# Minibinder design against a Nocardioidaceae asparaginase

The target was an asparaginase from Nocardioidaceae.

Target sequence: MDVIAEVERSGLVESRHRGVAVRVDADGAVVWAIGEPDTVIYPRSTNKPFQALAMLRAGLPLTGEYLALAAASHSAEPFHLEAVREVLSRAGLSEGALQTPPSYPVDLHEHANVLRAGGGRLRIRHDCSGKHAAMLLTCVENGWSTENYLDLEHPLQQTITEVFSELTDGRPAAIGIDGCGAPQHATSVRHLATGIARIATAADGTLEARLRDAMMAHPTYVSGTRRGEARFMTEMPGVLAKSGAEAVFVVGLPDGTAIVVKVEDGGERALLAVAGRAVELAGWSAPILTERPQILGGGQPVGEIRVAF

Starting binder sequence: GEDPEDMTVEEKADEIVDLLASYIDQGEEQRLRELLEIFFAGVDDPELKKAVEDAIDSFFDRYGQFFHSSFS

All structures and binding outcomes described here were computed rather than measured.

## Step 1: M to W at position 7 and L to T at position 35

The binder's loop residue M7 rested on target G118, while L35, in its second helix, lay against target L108, H111 and A112. The binder with both mutations was predicted to underperform the starting design, which was retained.

No reliable bound arrangement emerged. A small polar threonine may have covered the nonpolar patch poorly, or tryptophan may have crowded the loop, but the effects could not be separated.

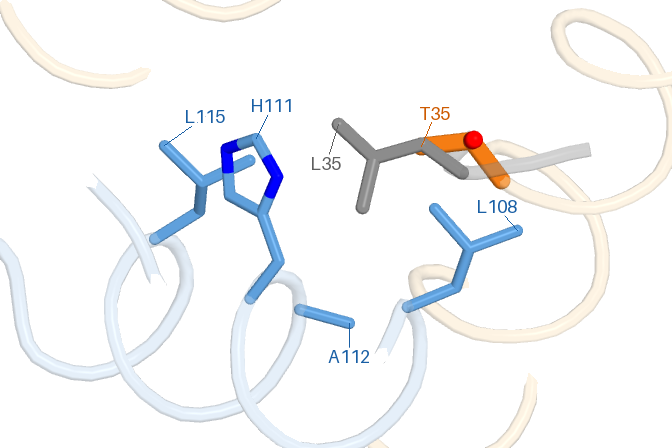
L to T at binder position 35 near target L108, H111, A112 and L115, with the old side chain gray, the new one orange and target residues blue. Dashes in these pictures mark polar contacts in a single prediction; some don't hold up in repeat predictions, and the text doesn't count them.

## Step 2: I to V at position 16

I16, in the binder's first helix, touched target L115. For this mutation, the predicted binding verdict was neutral, and isoleucine stayed.

The shorter valine had no lasting contact, while binder Y23 picked up target H111 and binder L35 picked up target L115. That packing may have offset the loss.

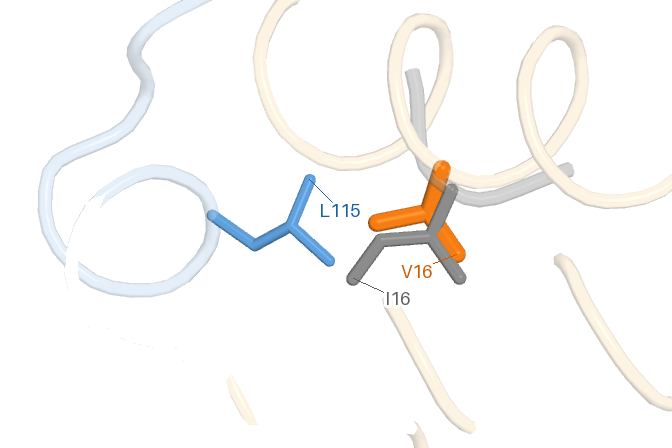
I to V at binder position 16, beside target L115.

## Step 3: D to K at position 6 and L to I at position 19

The binder's loop residue D6 had no consistent partner, whereas L19, in its first helix, sat against target Y104, H111 and L115. These mutations, when placed in the starting design, favorably shifted predicted binding, giving a new best design so far.

Binder K6 also lacked a steady contact, and I19 kept target Y104 and L115 but left H111. The contacts did not explain the gain, which could have come from either mutation or both.

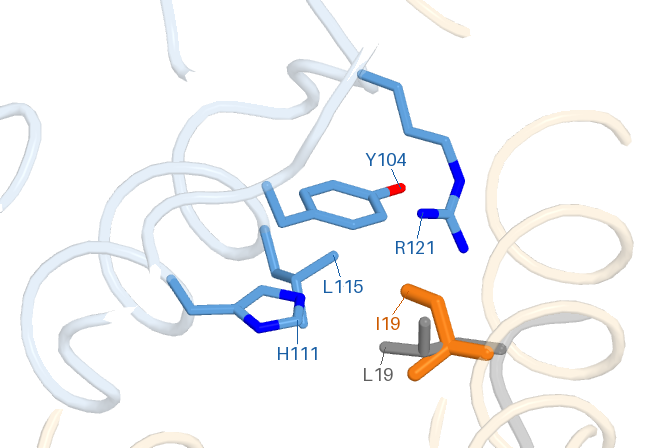
L to I at binder position 19, among target Y104, H111, L115 and R121.

## Step 4: F to G at position 39 and L to R at position 48

F39, in the binder's second helix, packed against target L115 and R116 and hydrogen-bonded to R116 through its backbone. L48, in the binder's third helix, grazed the same arginine. The binder with these mutations was predicted to underperform the best design so far by a wide margin, and both were dropped.

The variant could not be placed confidently on the target. Glycine removed the aromatic ring and may have loosened the helix, while the new arginine may have repelled target R116.

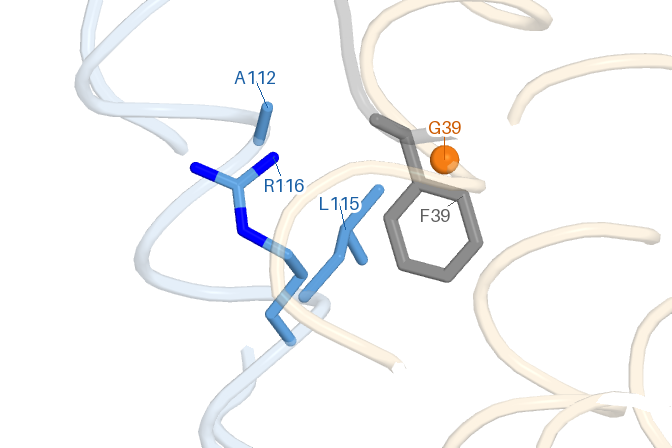
F to G at binder position 39, laid onto the earlier design's pose, with target A112, L115 and R116.

## Step 5: F to Y at position 39

This mutation added a hydroxyl to the binder ring lying on target L115 and R116. The computed binding verdict was unfavorable, so phenylalanine remained.

Tyrosine kept both packing partners and the backbone hydrogen bond, leaving no lost contact to explain the decline. Its hydroxyl may have been partly buried without a partner to replace water.

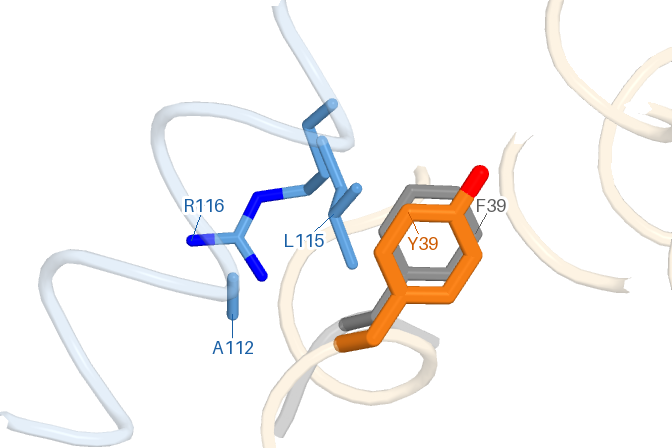
F to Y at binder position 39, beside target A112, L115 and R116.

## Step 6: P to H at position 4 and Y to R at position 23

The binder's loop residue P4 made no regular contact, while Y23, in its first helix, leaned on target H111 and hydrogen-bonded to it. Placing the mutations in the best design so far shifted predicted binding sharply for the worse, and neither was kept.

The modelled complex was too uncertain to assign contacts. Arginine may have been a poor substitute for a ring against histidine, although losing proline could also have slackened the loop.

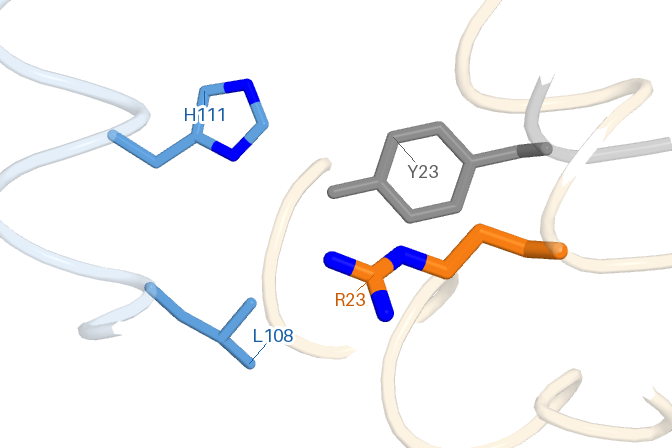
Y to R at binder position 23, near target L108 and H111.

## Step 7: E to K at position 2 and R to Q at position 31

The binder's loop residue E2 brushed target L122. R31, in its second helix, hydrogen-bonded to the backbone of target V106 and lay along target L108. The binder with both mutations was expected to underperform the best design so far and was set aside.

Binder K2 had no stable partner, and Q31 lost the hydrogen bond and scarcely reached target L108. Binder E15 also stopped packing against target Y104. Glutamine's shorter reach was a plausible cause, but it was not tested alone.

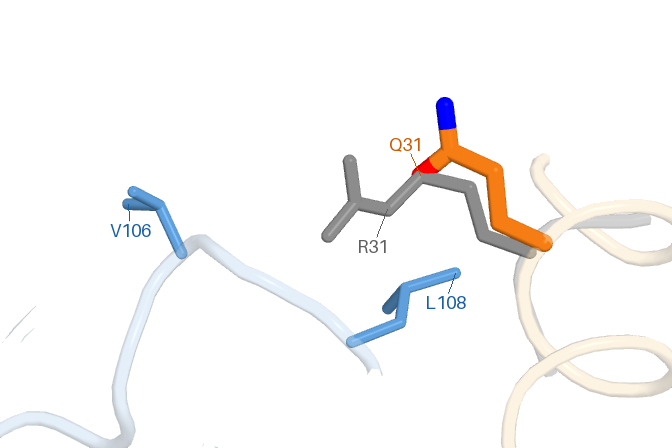
R to Q at binder position 31, with target V106 and L108.

## Step 8: K to Q at position 12

K12, in the binder's first helix, rested against target G118. With glutamine there, the predicted binding verdict was favorable, and the mutation was carried forward.

Binder Q12 kept that contact and added a hydrogen bond to the backbone of target L115. Binder M7 also gained a hydrogen bond with target G118, backbone to backbone. The neutral amide probably suited the end of the target helix, where carbonyl groups tend to lack partners.

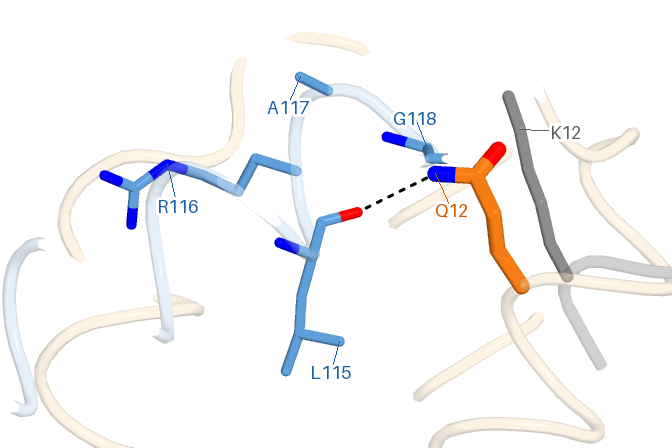
K to Q at binder position 12, alongside target L115, R116, A117 and G118.

## Step 9: F to E at position 39

Binder F39 still covered target L115 and R116, with its backbone bonded to the latter. Glutamate, when placed in the best design so far, caused a large unfavorable shift in predicted binding and was discarded.

No dependable pose was found. Although an acid could in principle pair with target R116, the position seemed to need the ring's broad nonpolar surface more.

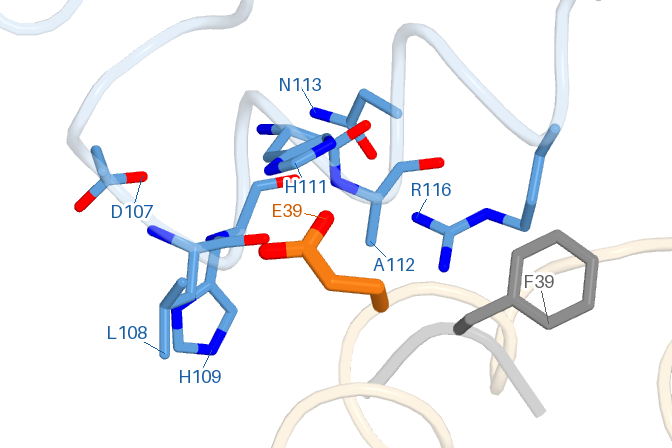
F to E at binder position 39, laid onto the earlier design's pose, with target residues including L108, H109, A112 and R116.

## Step 10: G to R at position 42

G42, at the end of the binder's second helix, made only glancing contact with target R116. The binder with arginine there was predicted to fall far short of the best design so far, so glycine stayed.

Its placement on the target was uncertain. A long positive side chain may have crowded and repelled target R116, or the helix end may have required a backbone shape that favors glycine.

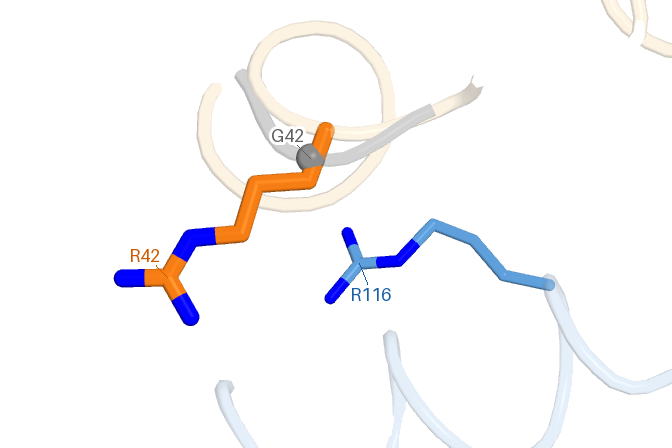
G to R at binder position 42, near target R116.

## Step 11: M to K at position 7 and F to D at position 39

Binder M7 shared a backbone hydrogen bond with target G118, and binder F39 held its contacts with target L115 and R116. For this pair, the computed binding verdict was strongly unfavorable, and neither mutation advanced.

There was no trustworthy complex to inspect. Aspartate was the likelier cause, given the result with glutamate alone, though lysine may have contributed.

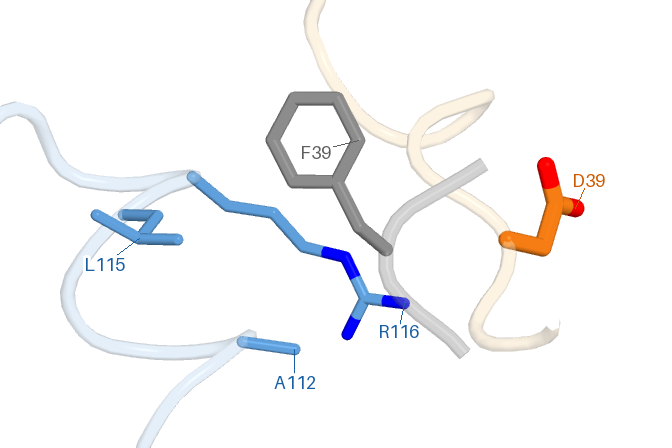
F to D at binder position 39, with target A112, L115 and R116.

## Step 12: R to Q at position 31 and I to D at position 38

Binder R31 bonded to the backbone of target V106 and touched L108. I38, in the same binder helix, packed against target L108, H109 and A112, with its backbone bonded to target R116. The mutations, when placed in the best design so far, left predicted binding about where it was and were not adopted.

Binder Q31 retained only target L108. Binder D38 gave up that leucine but kept the other contacts, adding a hydrogen bond to target H109 and a salt bridge with R116. These polar gains may have balanced the losses at the two positions.

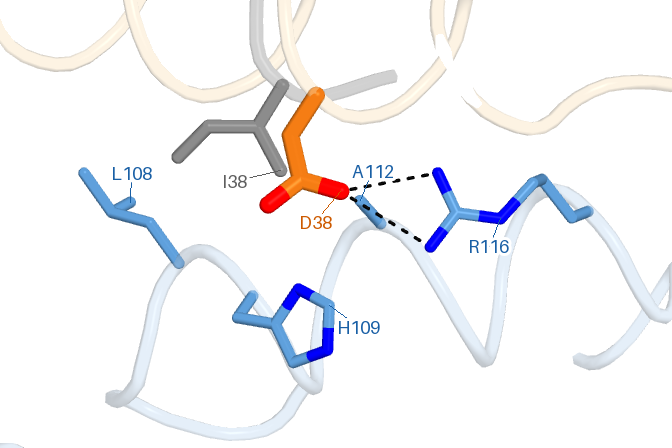
I to D at binder position 38, among target L108, H109, A112 and R116.

## Step 13: S to E at position 22

S22, in the binder's first helix, had no persistent target contact. The binder with glutamate there was predicted to outbind the best design so far and replaced it.

Binder E22 formed a salt bridge with target R121. The longer, negative side chain apparently reached a charge that serine could not, without sacrificing an existing contact.

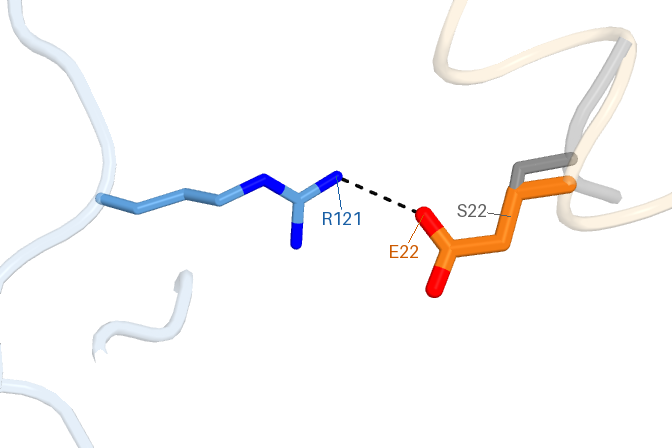
S to E at binder position 22, beside target R121.

## Step 14: G to S at position 1 and E to S at position 5

In the binder's opening loop, G1 had no steady partner and E5 lay against target L122. For the two serines, the predicted binding verdict was favorable, and both were kept.

Binder S1 remained without a partner. S5 kept target L122, packed against target G120, and hydrogen-bonded to that glycine's backbone and to target R125. Binder P4 now touched target L122, while binder K6 bonded to the backbone of target A117 and packed against G118, a packing contact that binder M7 lost. The smaller residue at position 5 probably let the loop settle closer, although neither mutation was tested alone.

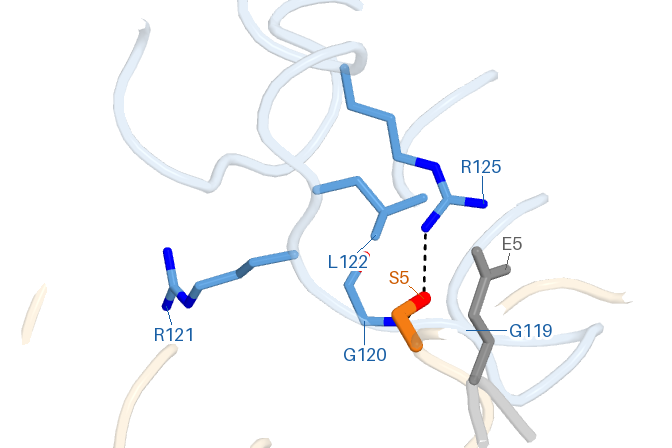
E to S at binder position 5, with target G119, G120, R121, L122 and R125.

## The final design

The best design overall carried G to S at position 1, E to S at position 5, D to K at position 6, K to Q at position 12, L to I at position 19 and S to E at position 22. It was predicted to bind far better than the start, with a confidently modelled interface.

Final binder sequence: SEDPSKMTVEEQADEIVDILAEYIDQGEEQRLRELLEIFFAGVDDPELKKAVEDAIDSFFDRYGQFFHSSFS

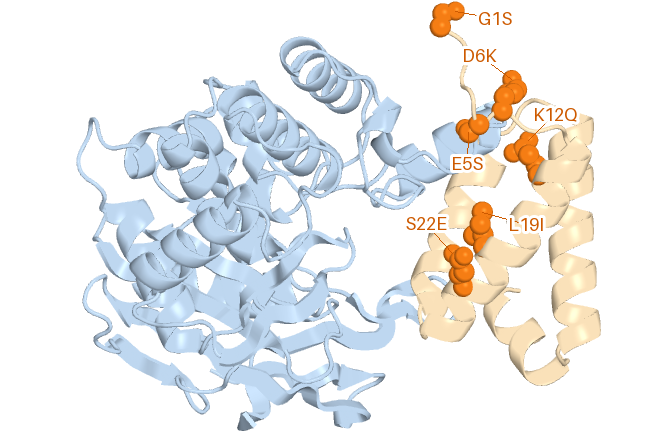
The final complex, with the target pale blue, the binder pale orange and side chains that differ from the start as orange spheres.

## What the predictions favored

The predictions favored nonpolar cover for the target helix from L108 to R116, supplied by binder I16, I19, L35, I38 and F39, with binder V43 and L48 also against target R116. Position 39 preferred phenylalanine to every alternative tried, even tyrosine. Position 16 tolerated valine, and position 38 tolerated aspartate alongside glutamine at 31, neither with a gain.

Around that core, they favored matched polar groups. Binder Q12 and R31 donated hydrogen bonds to the target backbone, binder E15 and E22 paired with target R121, and binder D3 paired with target R125. A small polar residue at position 5 appeared to help the binder's opening loop lie along the target's glycine-rich loop.

The clearest things to avoid were an acid at binder position 39 and arginine at 42. Threonine at 35 and arginine at 23 or 48 also warranted caution, but each appeared only in a double mutant, and binder Y23 was not among the final contacts.